# Mutating a nanobody against a 2Fe-2S domain

The surface this nanobody covers has two parts: exposed strands with hydrophobic side chains, and a neighboring helix rich in glutamate. It belongs to a 2Fe-2S iron-sulfur cluster binding domain-containing protein from Bacteroidota. All structures and outcomes here are computational predictions, not measurements.

Target: MKSEEVVKDAVVTIIIDDDEFEYVHHDIKENIVDAAQEEDIDAPFSCMSGVCSSCRAKLLEGKVVMDQTHSLTEEEIEEGFILTCQARPAAKKIVISFDEL

Starting nanobody: QVQLVESGGGVVQPGRSLRLSCAASGSTFPLSHEGWYRQAPGKQRELVASINIRYGTTNYADSVKGRFTISRDNSKNTMYLQMNSLKPEDTAVYYCYAVYVDRDDDGNVEIAHYWGQGTQVTVSS

Predicted starting complex, target first:
Amino acid sequence: MKSEEVVKDAVVTIIIDDDEFEYVHHDIKENIVDAAQEEDIDAPFSCMSGVCSSCRAKLLEGKVVMDQTHSLTEEEIEEGFILTCQARPAAKKIVISFDEL
Amino acid sequence: QVQLVESGGGVVQPGRSLRLSCAASGSTFPLSHEGWYRQAPGKQRELVASINIRYGTTNYADSVKGRFTISRDNSKNTMYLQMNSLKPEDTAVYYCYAVYVDRDDDGNVEIAHYWGQGTQVTVSS
Repeated sequence: MKSEEVVKDAVVTIIIDDDEFEYVHHDIKENIVDAAQEEDIDAPFSCMSGVCSSCRAKLLEGKVVMDQTHSLTEEEIEEGFILTCQARPAAKKIVISFDEL
Repeated sequence: QVQLVESGGGVVQPGRSLRLSCAASGSTFPLSHEGWYRQAPGKQRELVASINIRYGTTNYADSVKGRFTISRDNSKNTMYLQMNSLKPEDTAVYYCYAVYVDRDDDGNVEIAHYWGQGTQVTVSS
């Protein structure tokens, strides 16, 4: 499953305040929020343990894998919400939005 | 890999009805959530209706409440949108979407989001 779960060099689009930002996610060990910040994308402060919801976003395209989901309810997960501080790309193209609910 | 195929779009006069279908195929994971978005020219894509597959709970945009009904046939892996009393402002490309969630024994969560290619609905005199 590891070759299908985490994908090297995914193209990630992040929607913040109706603006779109795109970067290439090179490091498979890095979460989305930290990788975006390294590309000077102004993403929310990362919560390293997943116990806060400041990195919460909605997955609109693609696939991710998360290690911790403690601050999301089951209903939120089923609807497609993710914790970007715990998430790593698992598809070639990813779209996420911080503007949803 | 999942494929979503919409059907049932077309051109109709105001006040008429259409029924959209969204069939899912190629799935290796159970769907957790499905729905419809629509996008009119020059506008942002907006949620129209959604259904949680496990609980059967539905949600509708205010602009379509009372006129549109979402439903699902789990045996056919197909979702429907019944659109009654259509208005010119309902003119848009309608996209179905689906969310899959997979959990492993180690507590890792995999989430995927898929879109259909869209079907045109045009309501005009």

Numbering is sequential along each chain, with no antibody scheme. Initially, binder CDR3 residues V109, I111 and H113 form backbone hydrogen bonds with target M66, V64 and G62, respectively. At the helix, binder R54 and R103 form salt bridges with target E78 and E74. Mutations are always in the binder, and each variant is compared with the baseline, the best design so far.

## V99T/R103K

Predicted affinity worsens with V99T/R103K. Binder V99 rests against target E79, whereas threonine only grazes E78 and G80. Lysine keeps the charge of R103 but loses its salt bridge to target E74, perhaps for lack of arginine's reach. Either loss could matter.

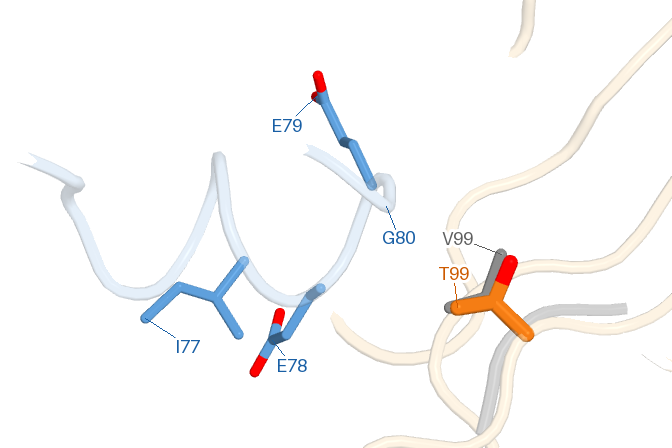
V99T beside target E78, E79 and G80, with the old side chain gray, the new one orange and the target blue. Only one of the repeated predictions is pictured each time, with dashes for its possible hydrogen bonds; a bond that most other predictions lack is treated as absent in the text.

## N52Y/V109F

Adding N52Y/V109F should make binding much weaker. In the baseline, CDR2 residue N52 hydrogen-bonds to target E78, and binder V109 lies against target M66 and T69. Both become bulky aromatics, but the variant has no reliable pose to show which causes trouble.

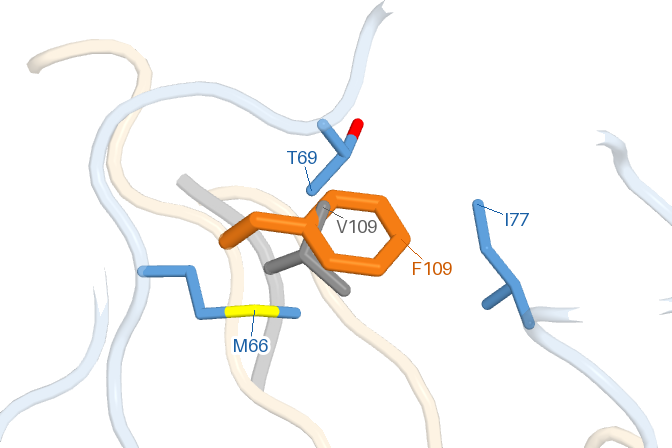
V109F with target M66, T69 and I77.

## S32I/I111N

S32I/I111N makes for a far worse predicted binder, with no trustworthy placement. CDR1 residue S32 normally hydrogen-bonds to the backbone of target E78, while binder I111 sits among target L59, M66 and I77. Putting a polar amide on that greasy patch is plausibly costly, though the mutations aren't separated.

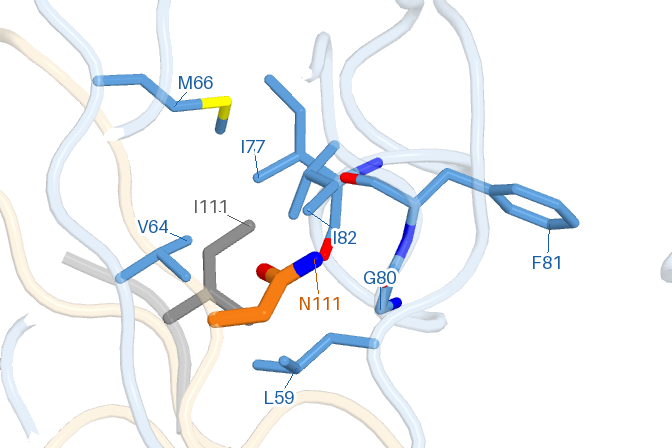
I111N overlaid on the baseline pose, near target L59, M66 and I77.

## R54L/G107K

With R54L/G107K, modelled binding drops sharply. Leucine cannot keep the CDR2 salt bridge to target E78, and lysine replaces a CDR3 glycine that only brushes target M66 and D67. Lost charge pairing or lost loop flexibility could be responsible, but the complex is too uncertain to tell.

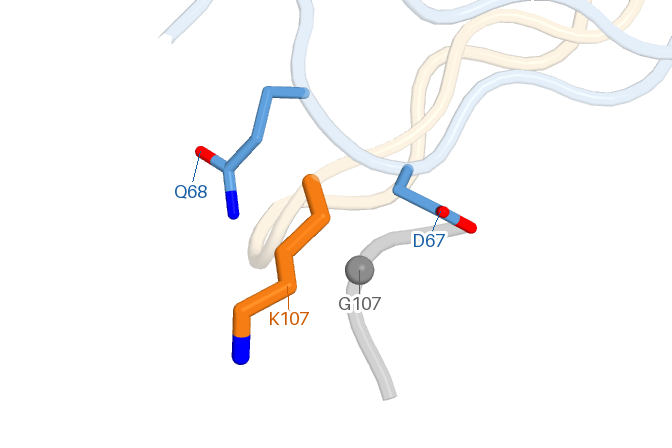
G107K overlaid on the baseline pose, near target D67 and Q68.

## S32L/I111R

For S32L/I111R, predicted affinity falls far below the baseline, and no convincing pose emerges. The serine hydroxyl beside target E78 disappears again, and a long, charged side chain replaces the isoleucine against target L59. This fits a hydrophobic preference at binder position 111, although position 32 has changed both times.

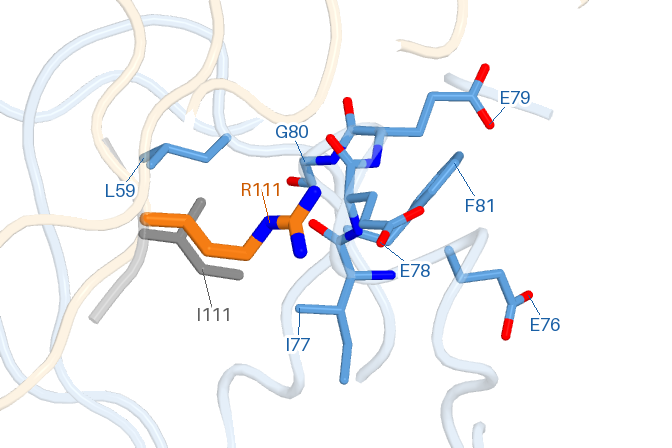
I111R overlaid on the baseline pose, near target L59, I77 and G80.

## V109F/E110Y

The predicted affinity of V109F/E110Y trails the baseline's. Binder F109 keeps the backbone bond to target M66, but its packing shifts from M66 to I77. Binder Y110 retains contact with target V65 and loses glutamate's salt bridge to K63. A new contact between binder N108 and target V65 apparently doesn't compensate.

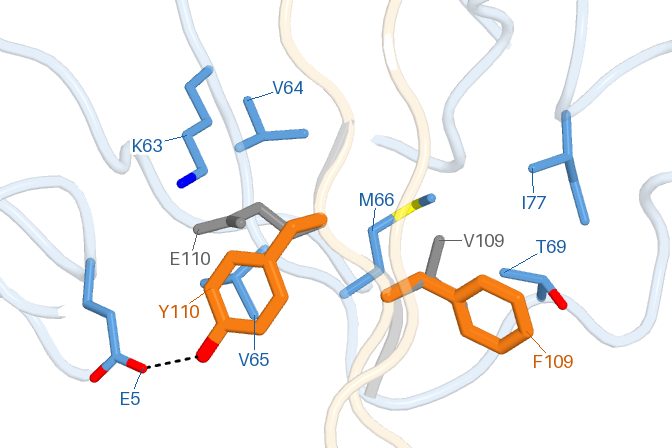
V109F/E110Y with target K63, V65, M66, T69 and I77.

## R103Y/Y114W

Computed affinity worsens with R103Y/Y114W. The salt bridge from binder R103 to target E74 gives way to a glancing tyrosine contact with E74 and I77. Binder Y114 hardly reaches target K63, and tryptophan finds no lasting partner. Both variants that replace R103 lose the bridge and fare worse, suggesting it is useful.

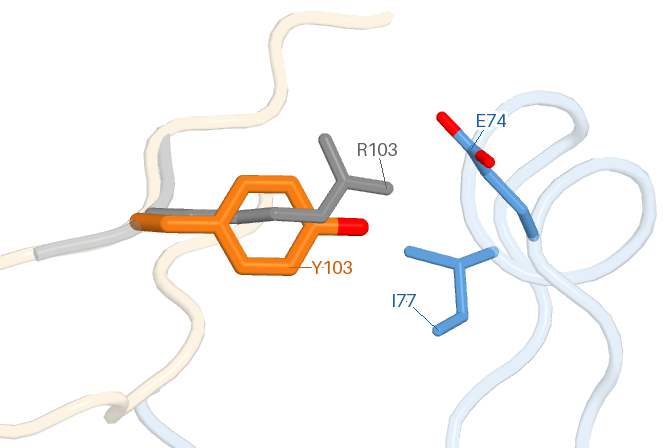
R103Y with target E74 and I77.

## V99S/N108Y

V99S/N108Y is expected to make binding much weaker. Serine puts a small polar group where valine meets target E79, while tyrosine adds bulk at a CDR3 position skimming target V65, M66 and D67. Without a dependable pose, the contacts can't explain the size of the drop.

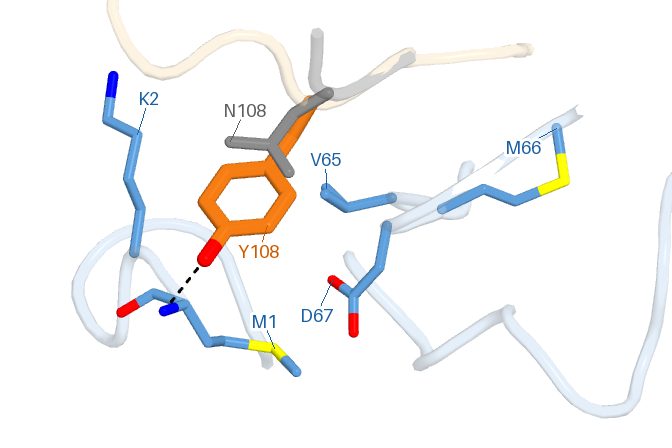
N108Y with target V65, M66 and D67.

## S32W/H113Y

Against the target, S32W/H113Y makes for a much worse binder in the model. Binder W32 still touches target E78 but loses the hydrogen bond to its backbone. Binder Y113 keeps the backbone pairing with target G62, yet gives up histidine's hydrogen bonds to L59 and L60 and its contact with E61. Binder H33 gains packing against target E78, but the larger rings may fit these sites poorly.

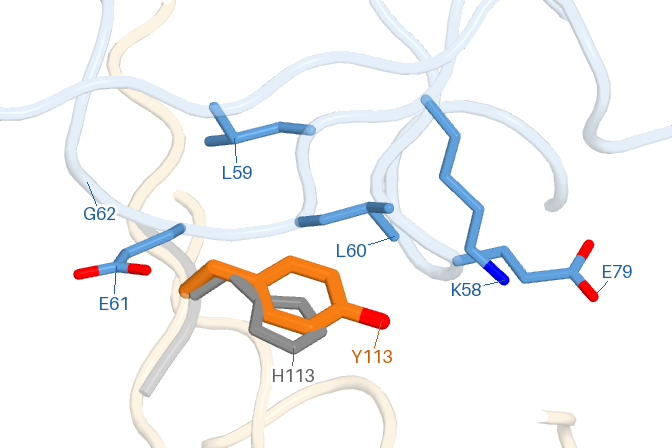
H113Y with target L59, L60, E61 and G62.

## V99A/E110D

Predicted binding drops steeply with V99A/E110D, leaving no credible pose. Both side chains get shorter. Alanine offers less surface to target E79, and aspartate may reach target K63 less easily while keeping a negative charge near E5. Both explanations are inferences from the baseline contacts.

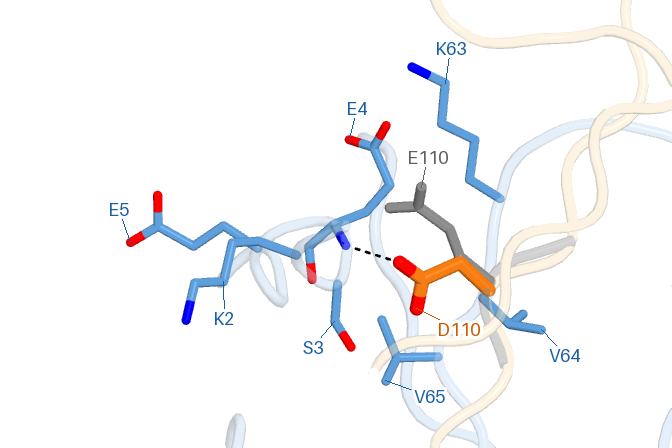
E110D with target E5, K63 and V65.

## F29Y/N52F

For F29Y/N52F, predicted affinity rises, and this becomes the baseline. Binder position 52 trades a hydrogen bond to target E78 for packing against E79. Binder H33 gains a hydrogen bond to the E78 backbone, while binder V99 loses its packing on E79. Position 29, in CDR1, has no steady contact before or after.

Glutamate has methylene groups that a ring can lie against, which may explain why phenylalanine suits an acidic helix. An indirect contribution from F29Y remains possible. The similar N52Y fares badly alongside V109F, so this is no general endorsement of aromatics.

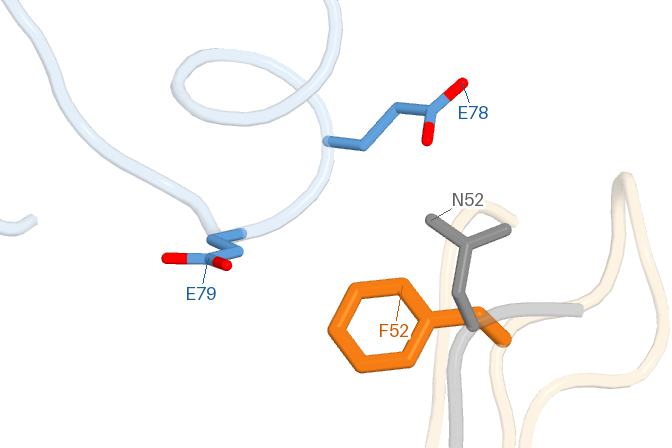
N52F with target E78 and E79.

## H33L/I111V

The modelled affinity of H33L/I111V trails the new baseline's by a wide margin. In CDR1, leucine loses both histidine's hydrogen bond to target E78 and its packing against E79. Binder V111 keeps target L59 and the backbone bond to V64, but exchanges M66 for G80 and I82. Binder V109 also loses its packing against M66, while binder D104 picks up target K2. This variant alone can't apportion the damage.

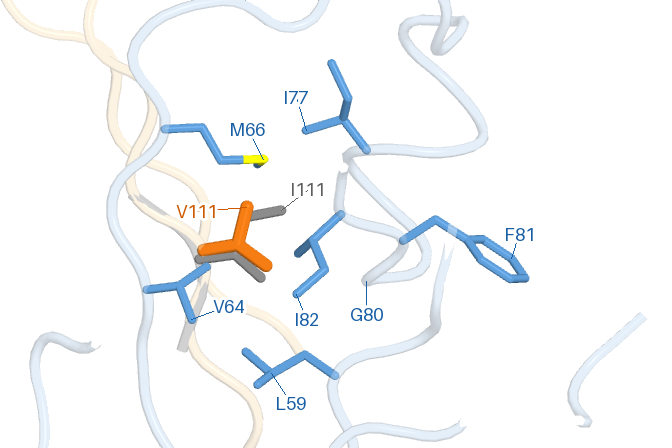
I111V with target L59, V64, M66, G80 and I82.

## V99R/N108W

Predicted affinity worsens greatly with V99R/N108W. In this baseline, binder V99 only grazes target E78 and G80, and binder N108 skims target M66 and D67. Arginine looks attractive near an acidic helix, but light contact needn't mean spare room. Crowding is only a guess, since the variant can't be placed reliably.

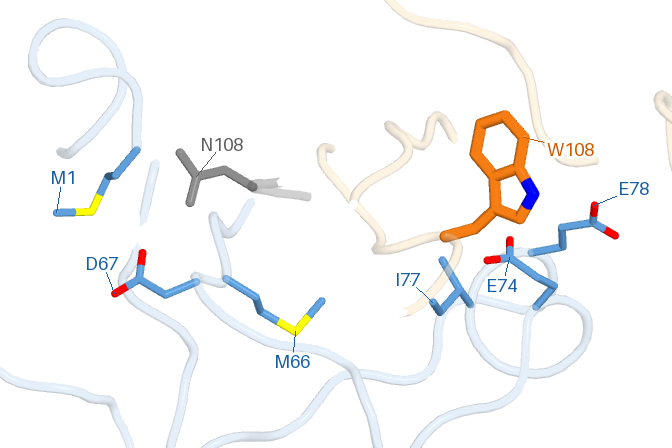
N108W overlaid on the baseline pose, near target M1, M66 and D67.

## S32A/I111V

Adding S32A/I111V should make binding tighter, per the model, and both mutations carry forward. Alanine stays against target E78 without serine's hydrogen bond. Valine again keeps target L59 and V64 while moving from M66 to G80 and I82, and binder V109 again loses its packing on M66.

Compare H33L/I111V, which has the same baseline and the same valine contacts but the opposite outcome. That points to H33L as the earlier liability and suggests the S32 hydrogen bond is dispensable. It doesn't establish whether S32A or I111V supplies the gain.

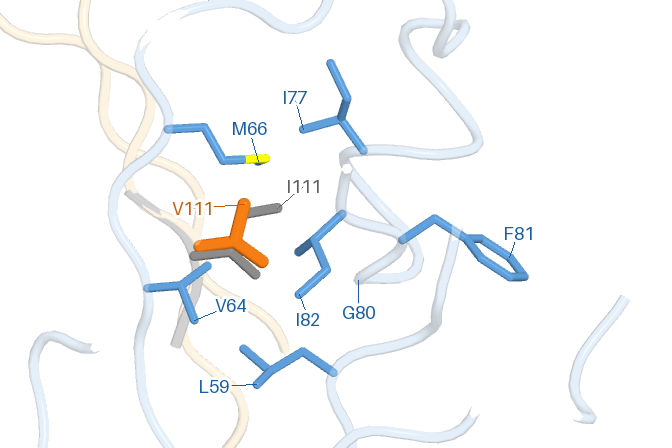
I111V among target L59, M66, G80 and I82.

## F52W/V111F

With F52W/V111F, computed binding drops heavily and the pose becomes uncertain. Binder F52 now lies across target E75, E78 and E79, while binder V111 fits against target L59, G80 and I82. Both replacements are hydrophobic but larger, so one or both may overfill their sites.

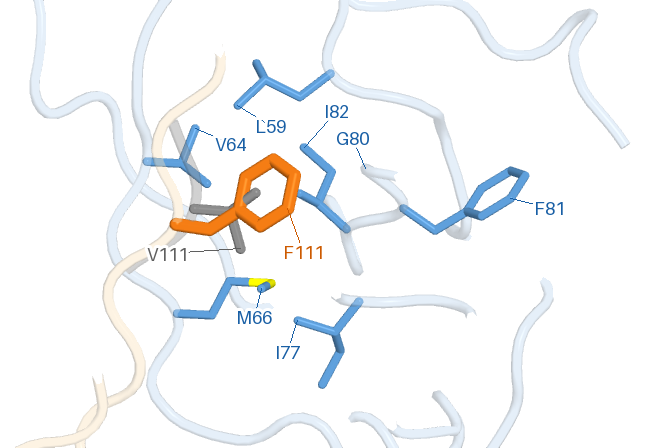
V111F with target L59, G80 and I82.

## V99I/H113L

For V99I/H113L, predicted affinity stays about level, so the baseline is unchanged. Isoleucine extends position 99's contact from target E79 to E78 and G80, as binder V111 lets go of G80. Binder L113 loses histidine's hydrogen bonds to target L59 and L60 and its contact with E61, but keeps the packing on both leucines and the backbone bond to G62. The mutations may each be neutral, or they may cancel.

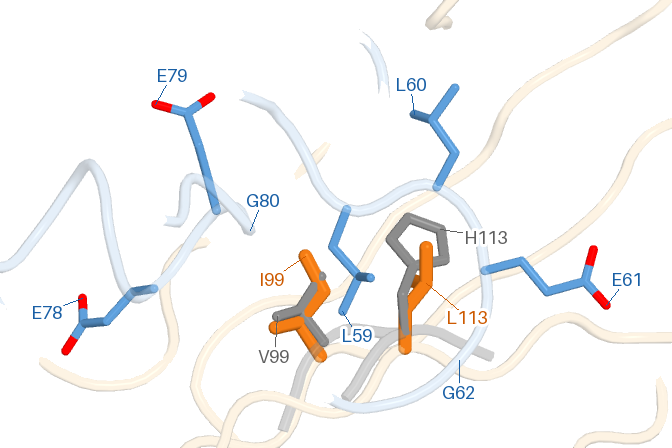
V99I/H113L with target L59, L60, G62, E78, E79 and G80.

## E110L/H113L

The predicted affinity of E110L/H113L exceeds the baseline's, and both mutations are kept. Going in, binder E110 touches target K63 and V65 but no longer makes its original salt bridge. Leucine keeps those neighbors and adds target K2 and E5. Binder L113 behaves as in the previous variant. Elsewhere, binder Y29 now meets target E5 and hydrogen-bonds to K63, and binder R54 gains a salt bridge to target E74.

Removing a negative charge near target E5 while adding nonpolar surface is a plausible explanation. That makes E110L the likelier contributor, though it is never tested alone.

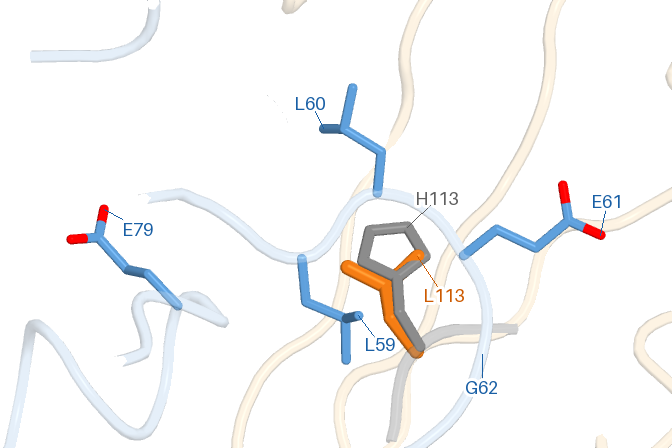
H113L with target L59, L60, E61 and G62.

## H33N/V109W

The computed affinity of H33N/V109W falls short of the baseline's, so neither mutation is kept. Binder H33 lies against target E78 and E79, which asparagine scarcely reaches. Tryptophan keeps position 109's backbone bond and adds packing on target M66 and I77, and binder V111 regains target I82. However, binder Y29 loses its hold on target E5 and K63. The CDR1 losses seem to outweigh the added CDR3 packing.

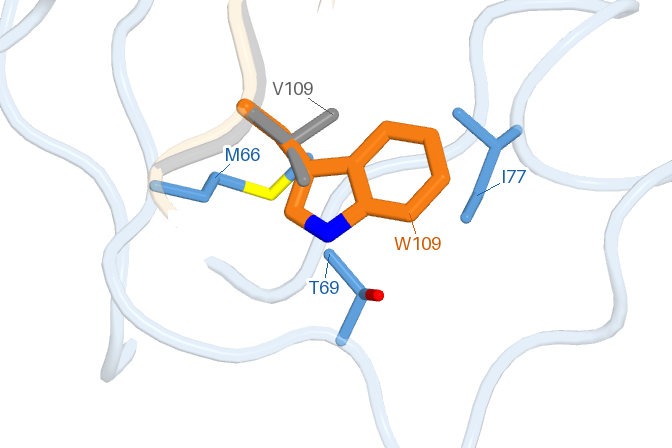
V109W with target M66, T69 and I77.

## What this target wants from a binder

The best design carries F29Y/S32A/N52F/E110L/I111V/H113L. It has a confidently modelled interface and is predicted to bind far better than the starting nanobody.

Final sequence: QVQLVESGGGVVQPGRSLRLSCAASGSTYPLAHEGWYRQAPGKQRELVASIFIRYGTTNYADSVKGRFTISRDNSKNTMYLQMNSLKPEDTAVYYCYAVYVDRDDDGNVLVALYWGQGTQVTVSS

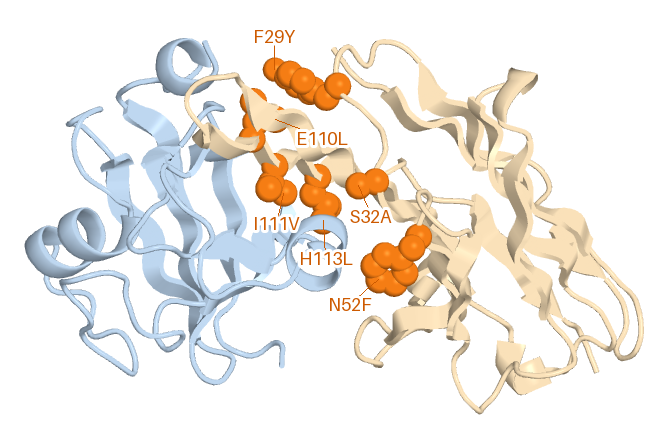
The final complex, with the target pale blue, the binder pale orange and the mutated side chains as orange spheres.

Along the strands, the predictions favor backbone pairing from binder positions 109, 111 and 113 to target M66, V64 and G62, supported by modest aliphatic side chains. That means valine at 109, valine or isoleucine at 111 against target L59, and leucine at 110 across target K2, E5, K63 and V65. Position 113 accepts leucine or histidine, and binder Y29 adds hydrogen bonds to target E5 and K63.

At the acidic helix, they favor arginines at binder positions 54 and 103 for salt bridges to target E74 and, from 54, E78. Packing comes from a small residue at 32, histidine at 33, phenylalanine at 52, and valine or isoleucine at 99.

Because every variant pairs two mutations, the warnings for individual positions are tentative. The predictions disfavor replacing those arginines or H33, putting polar or charged residues at 99 or 111, shrinking 99, and adding bulk at 32, 108, 109 or 111.